# A helical minibinder against a Flavobacteriaceae stress responsive protein

The starting design is a 77-residue minibinder that lays two helices against a stress responsive protein from Flavobacteriaceae. The target sequence may represent one domain of that protein.

Target: METTEAACLGRFAHNVYFWFKEPNNEAHRQQMMASCRTLARESQYIQTVHIGTPALSDRDVVDDSFTFSWVVTFANAADQAAYQTEPVHLKFIEEASHLWEKVLVYDSEEINIP

Starting design: SRPVTREEATELMAELLKAFYRELLERGPPNPREALQDLVYEMAYIARRLKAQGASLEEMREEFRRIAADRAEEALR

Predicted complex (target, then binder):
Amino acid sequence: METTEAACLGRFAHNVYFWFKEPNNEAHRQQMMASCRTLARESQYIQTVHIGTPALSDRDVVDDSFTFSWVVTFANAADQAAYQTEPVHLKFIEEASHLWEKVLVYDSEEINIP
Amino acid sequence: SRPVTREEATELMAELLKAFYRELLERGPPNPREALQDLVYEMAYIARRLKAQGASLEEMREEFRRIAADRAEEALR
Repeated sequence: METTEAACLGRFAHNVYFWFKEPNNEAHRQQMMASCRTLARESQYIQTVHIGTPALSDRDVVDDSFTFSWVVTFANAADQAAYQTEPVHLKFIEEASHLWEKVLVYDSEEINIP
Repeated sequence: SRPVTREEATELMAELLKAFYRELLERGPPNPREALQDLVYEMAYIARRLKAQGASLEEMREEFRRIAADRAEEALR
């Protein structure tokens, strides 16, 4: 049996942008990278992940002021809620939440285009 | 009554957050996922404080149950 349409991977996108209190602190950056890698590896619900830093641009429409981005997808909103309660996510918050002063979250659901 | 470990605190938070969310879905406030997210951050902050104070697992459980009940009532108002 072939499964070409059964799984709509990544239908719920959870895009998070962090502004660090001390964006040039290398120890803080290494902590964030390590904590993000652990979360990405161990979460049962994340389907795709991109952990990034700004791609710098001189275009006004491009906001490159954040320190780190966390761009992940889930199968649906219920899986994102389950992810929030995972021990590995709670560990991430405990380890890393003191690093940032601002967070911006864009949650979106995939549309179906016939 | 020894001090709670990091792992015990994390597992306790996960247990209670799941129960909290299940309750909200059954009772139907307008933004249950948002209320869950707010409680996640609040519990993580409180866990850090209680661990620094040497709280036991039982003390932490009692405090988390109180906070979750308060936030469930608040979400439903």

All structures and outcomes described here are computed predictions, and none has been tested by experiment.

On the binder's first helix, Thr10, Met13, Ala14, Leu17 and Lys18 cover a patch formed by target Thr85, Pro87 and Leu90, while binder Tyr21 rests on target Ala81. On the second helix, Arg33 touches target Phe12, hydrogen bonds to Gln80 and forms a salt bridge with Asp107. Binder Leu36, Gln37 and Val40 gather around target Gln84, and binder Tyr41 and Ala44 meet target Ile93. Farther along, binder Arg48 hydrogen bonds to target Ser97, and binder Lys51 pairs with target Glu94.

Each round makes one or more substitutions in the incumbent, the best design so far, and is judged against it.

## The surface around target Gln84, Thr85 and Ile93

Round 1 tries Val40Phe, which is predicted to destabilize the complex severely. Binder Val40 sits against target Gln84 in the middle of the interface, and with phenylalanine there the binder has no reliable placement. The aromatic ring probably needs more room than this site offers.

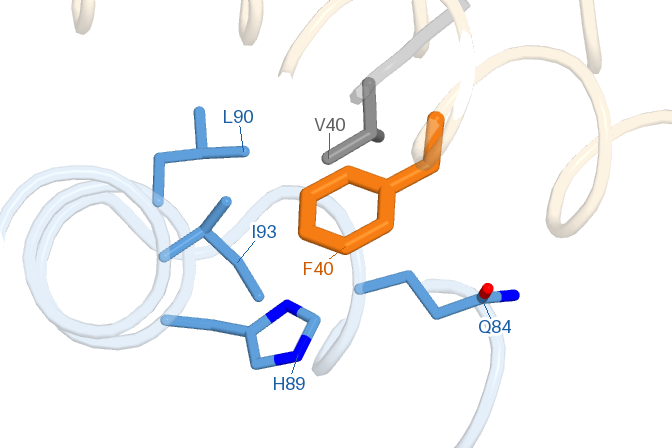
Val40Phe near target Gln84, His89, Leu90 and Ile93, with the old side chain in gray, the new one in orange and target residues in blue. Here and below, any dashes link polar atoms that lie close in one sampled model; the text follows the consensus of the predictions, so the two can differ.

In round 2, Gln37Gly is also predicted to be strongly destabilizing. The binder's glutamine lies against target Gln84, whereas the variant has no well-defined binding mode. Glycine removes the side chain and makes the backbone more flexible, and either effect could be responsible.

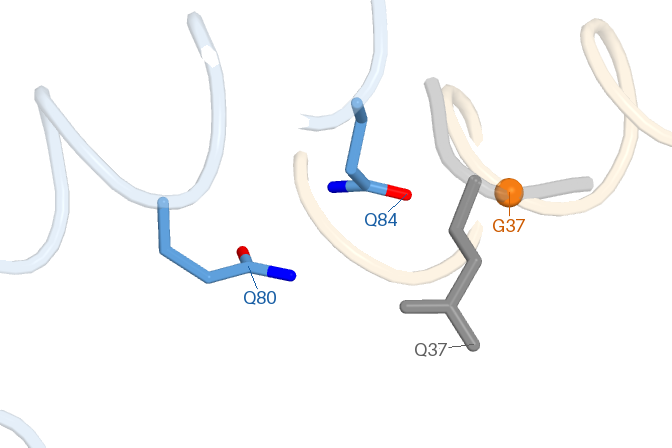
Gln37Gly, with the variant superimposed on the earlier design's pose beside target Gln80 and Gln84.

Round 3 combines Leu17Glu with Ala44Lys, and the prediction is a less stable complex. Binder Leu17 originally touches target Thr85 and Leu90, and binder Ala44 touches Ile93. The variant sits differently, with its Glu17 making no consistent contact and its Lys44 meeting target Thr53. Charges probably suit these largely nonpolar contacts poorly, although the two effects cannot be separated.

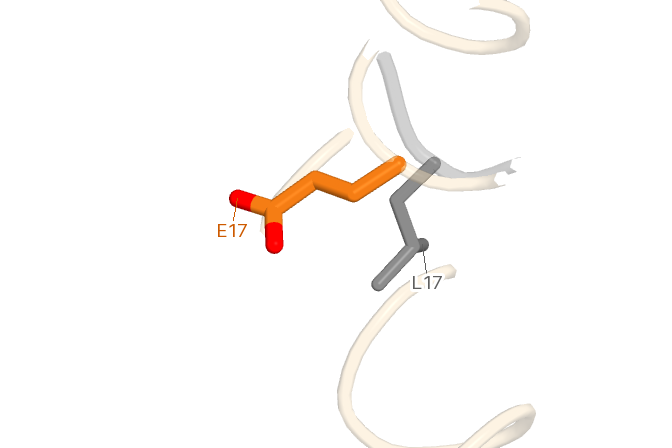
Leu17Glu, with the old binder superimposed on the new pose and no target residue near enough to draw.

Round 4 introduces Tyr41Met and Ala44Gly, which together are predicted to stabilize the complex. Binder Met41 keeps the tyrosine's contact with target Ile93 and also reaches Trp100. Binder Gly44 only grazes target Ile93 and Glu94, where alanine rested on Ile93. Elsewhere, binder Gln37 gains a hydrogen bond to target Asp107, and binder Arg48 and Lys51 settle against target His98 and Glu94, respectively.

Flexible methionine may fit the hydrophobic surface better than a rigid ring, and glycine may allow a closer approach, but neither can be credited alone. Both are carried forward in the new incumbent.

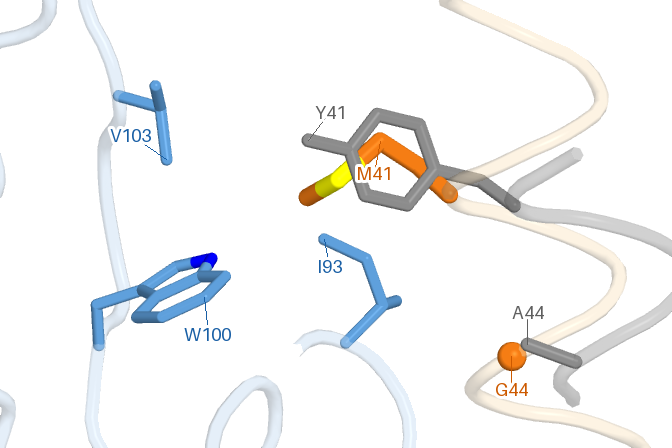
Tyr41Met and Ala44Gly with target Ile93, Trp100 and Val103.

Lys18Val, in round 5, is predicted to destabilize the complex. Both side chains touch target Thr85, so the local contacts do not explain the result. The hydrogen bond from binder Gln37 to target Asp107 disappears, though this need not be the cause.

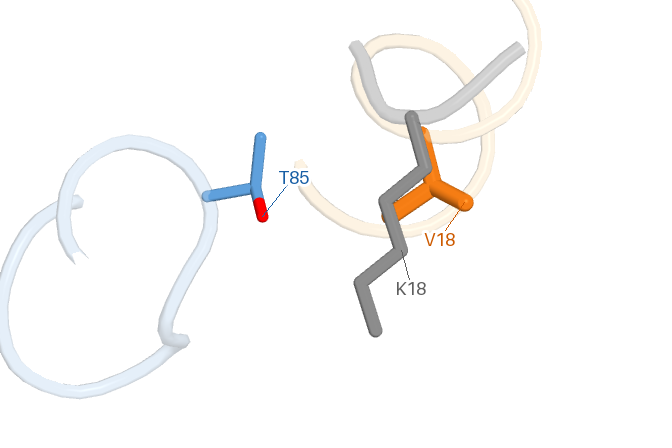
Lys18Val beside target Thr85.

Round 6 tests Gly44Arg and gives a large predicted loss of stability. Binder Gly44 lies just within reach of target Ile93 and Glu94, and with arginine no dependable arrangement emerges. The likely reason is crowding: a residue that makes little contact may still have little space around it.

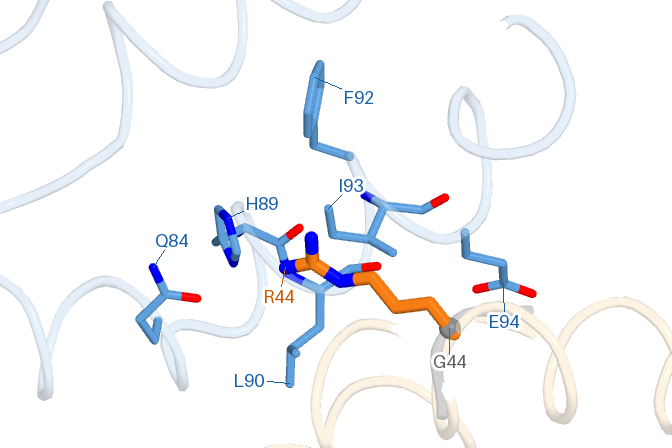
Gly44Arg, with the variant overlaid on the earlier design's pose near target residues including Leu90, Ile93 and Glu94.

In round 7, Leu36Val is predicted to destabilize the complex greatly. Binder Leu36 spans target Ala81, Gln84 and Thr85, but the valine variant cannot be placed with confidence. Valine is also hydrophobic, yet it is shorter and branches next to the backbone, which suggests that reach and shape matter here.

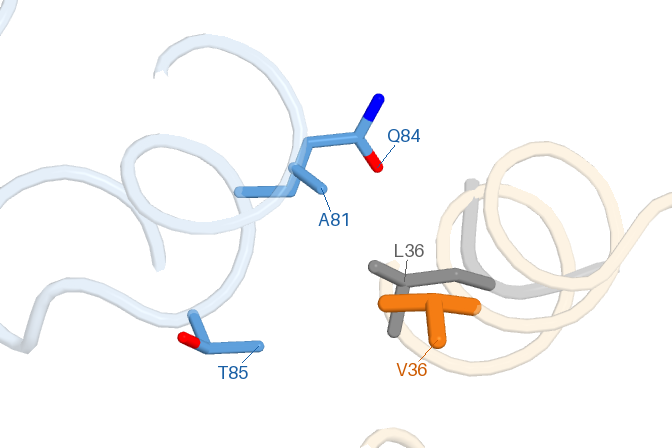
Leu36Val with target Ala81, Gln84 and Thr85.

Round 8 pairs Val40Gln with Gly44Tyr, and predicted stability falls. The binder adopts a different position. Its Gln40 has no persistent partner, whereas valine touched target Gln84, and its Tyr44 lies against target Thr53, whereas glycine skimmed Ile93 and Glu94. This fits a need for compact side chains at both positions, without showing which substitution costs more.

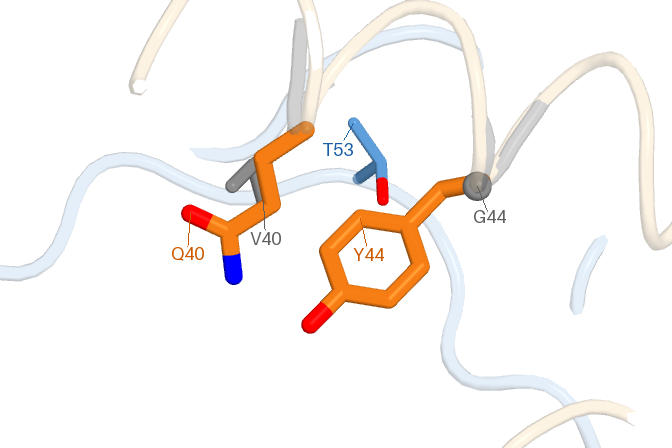
Val40Gln and Gly44Tyr with target Thr53, the old binder overlaid on the new pose.

Leu36Pro follows in round 9 and is predicted to be severely destabilizing. The leucine's contacts with target Ala81, Gln84 and Thr85 give way to an uncertain binding mode. Proline lacks both leucine's reach and a backbone amide hydrogen, so it may distort the binder's second helix as well as leave a gap.

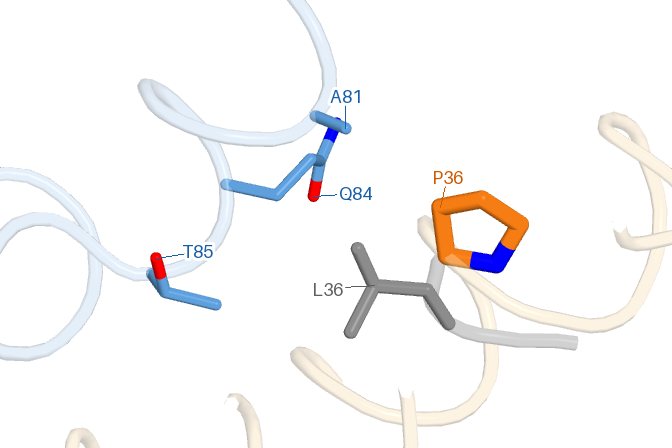
Leu36Pro, with the variant superimposed on the earlier design's pose beside target Ala81, Gln84 and Thr85.

## The flanks at target Glu94 and Ala81

Round 10 makes the substitution Lys51Arg, which is predicted to stabilize the complex. Arginine retains the salt bridge to target Glu94, though not the lysine's close packing, and binder Arg6 gains its own salt bridge to that glutamate. The broader charged group of Arg51 may permit an arrangement in which both binder helices engage Glu94. The hydrogen bond from binder Gln37 to target Asp107 is lost, so it appears dispensable. Arg51 joins Met41 and Gly44 in the incumbent.

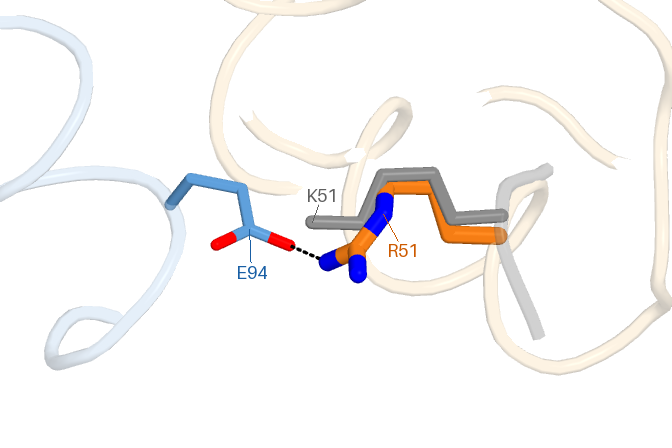
Lys51Arg beside target Glu94.

In round 11, Arg6Lys and Leu36Ser bring a steep drop in predicted stability. In the incumbent, binder Arg6 leans on target Lys91 and forms salt bridges with Glu94 and Glu95, while binder Leu36 covers target Ala81, Gln84 and Thr85. The variant has no trustworthy placement. Given the earlier results at position 36, small, polar serine could account for this, but the lysine may contribute.

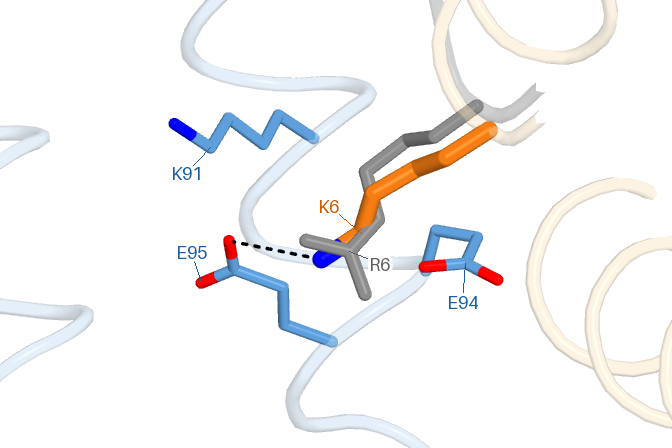
Arg6Lys with target Lys91, Glu94 and Glu95.

Round 12 tries Tyr21Ser, and the complex is predicted to be far less stable. The binder's tyrosine rests on target Ala81, and without it the binding mode becomes unclear. A broad ring can plausibly shield the alanine's methyl group from water, which serine is too short and polar to do.

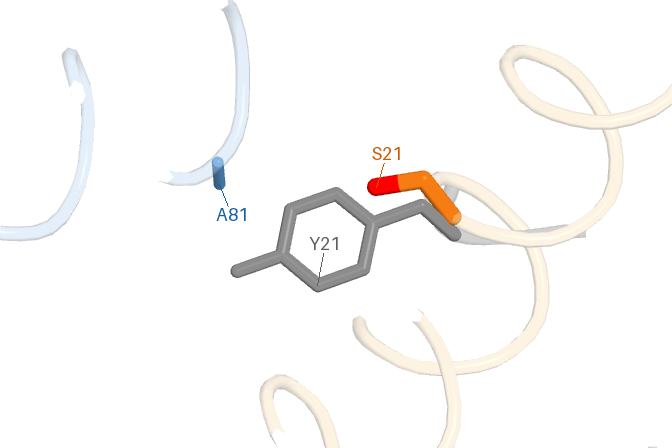
Tyr21Ser beside target Ala81.

Arg6Met and Leu36Ala, combined in round 13, are predicted to destabilize the complex sharply. No convincing arrangement is found. Methionine cannot form the arginine's salt bridges to target Glu94 and Glu95, and alanine offers much less surface than leucine to target Ala81, Gln84 and Thr85. Either loss could matter.

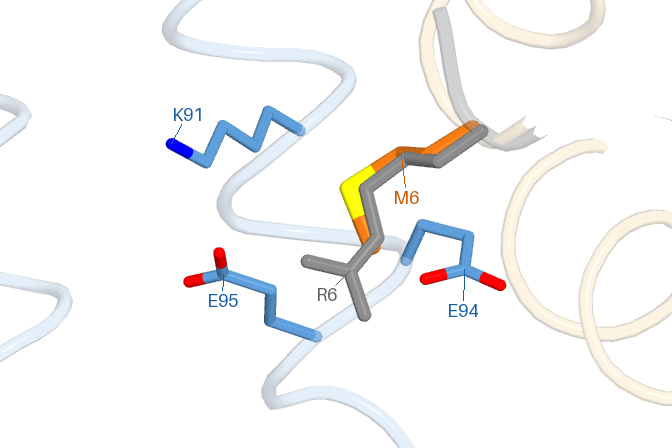
Arg6Met with target Lys91, Glu94 and Glu95.

Round 14 tests Arg48Asn with Arg51Lys, leaving predicted stability essentially unchanged. Like the arginine, binder Asn48 touches target Glu94 and hydrogen bonds to its backbone, but it trades the contacts with His98 for a hydrogen bond to Ser97. Binder Lys51 preserves the salt bridge to target Glu94.

Elsewhere, binder Thr10 and Met13 gain contacts with target Glu94, as binder Arg33 does with target Ala77. Meanwhile, binder Arg6 loses its salt bridge to target Glu94, and binder Val40 and Met41 part from target Leu90 and Ile93, respectively. The gains and losses seem to cancel, and the incumbent stays.

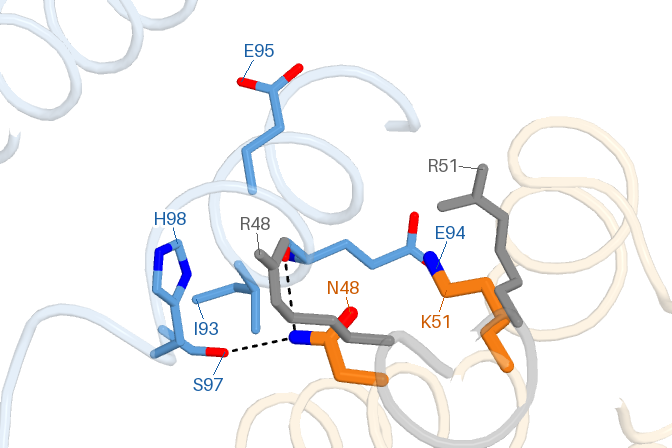
Arg48Asn and Arg51Lys near target Ile93, Glu94, Glu95, Ser97 and His98.

With Leu36Lys in round 15, the prediction is a greatly destabilized complex. Lysine is long enough to follow leucine toward target Ala81, Gln84 and Thr85, yet the variant cannot be reliably positioned. Its unbranched chain probably fills the site poorly, and partly burying its charge would be costly.

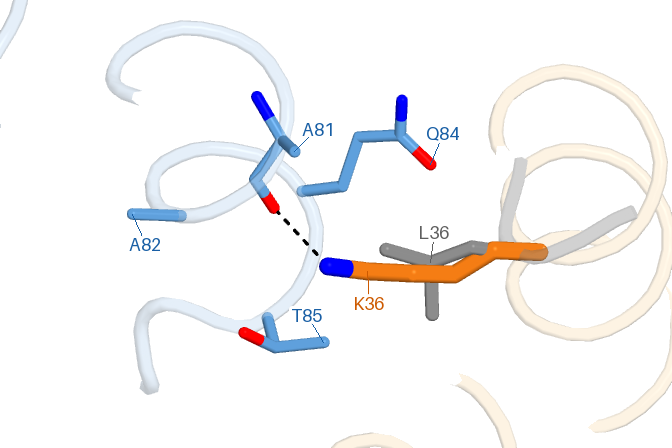
Leu36Lys with target Ala81, Ala82, Gln84 and Thr85.

## The patch around target Leu90

Round 16 introduces Thr10Ile, which is predicted to stabilize the complex. The incumbent's Thr10 touches only target Leu90, whereas isoleucine contacts Pro87, Leu90 and Lys91. Replacing a hydroxyl with a larger hydrocarbon group probably covers this patch more fully. Binder Arg6 also gains a hydrogen bond to the backbone of target Lys91, and binder Arg33 reaches target Ala77, while binder Arg48 no longer rests against target Glu94. Ile10 is kept.

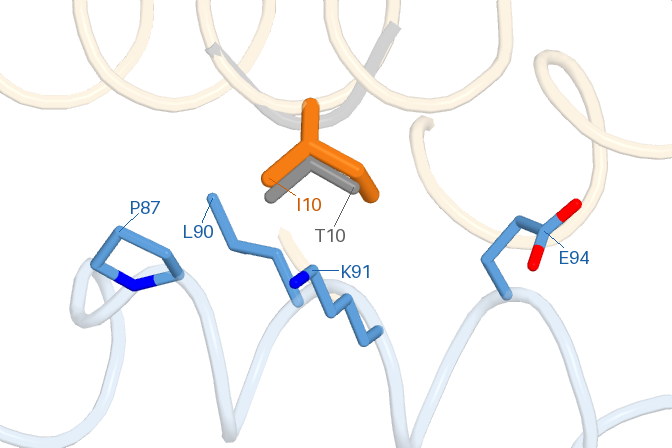
Thr10Ile with target Pro87, Leu90, Lys91 and Glu94.

## The interface as a whole

The best design overall carries Thr10Ile, Tyr41Met, Ala44Gly and Lys51Arg, and is predicted to form a much more stable complex than the starting design, with a confidently modelled interface.

Final design: SRPVTREEAIELMAELLKAFYRELLERGPPNPREALQDLVMEMGYIARRLRAQGASLEEMREEFRRIAADRAEEALR

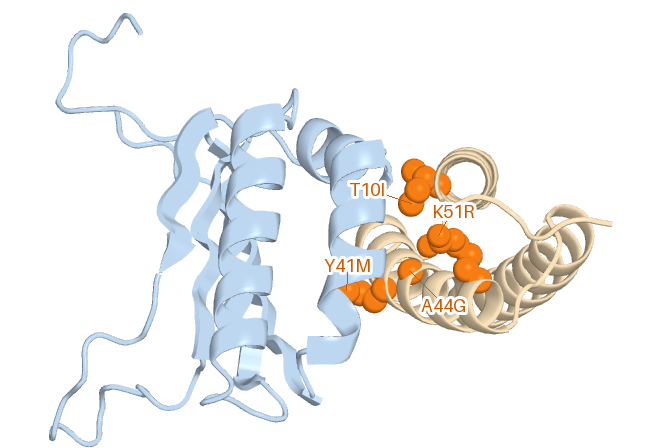
The whole final complex, with the target in pale blue, the binder in pale orange and side chains that differ from the start as orange spheres.

The predictions favor a closely fitted nonpolar center. Leucine at binder position 36 has the strongest support, since valine, proline and lysine each carry a large predicted cost on their own. Target Leu90 is covered by binder Ile10, Met13, Leu17 and the compact Val40, with isoleucine preferred to threonine at position 10. Binder Met41 reaches target Ile93, Trp100 and Val103, and is favored in combination with Gly44. On the first helix, Tyr21 is preferred to serine and Lys18 to valine.

Around this center, the predictions favor long polar side chains. Binder Gln37 engages target Gln80 and Gln84, and binder Arg6 and Arg51 meet the acidic surface at target Glu94. Binder Arg33 pairs with target Asp107, although it is never varied, and Arg6 is never varied alone. Binder position 48 appears more tolerant, at least alongside Lys51.

The changes to avoid, according to these predictions, are added bulk at binder positions 40 and 44, loss of the leucine at 36, and drastic shortening at 21 or 37. A charge at position 17 is probably unfavorable too.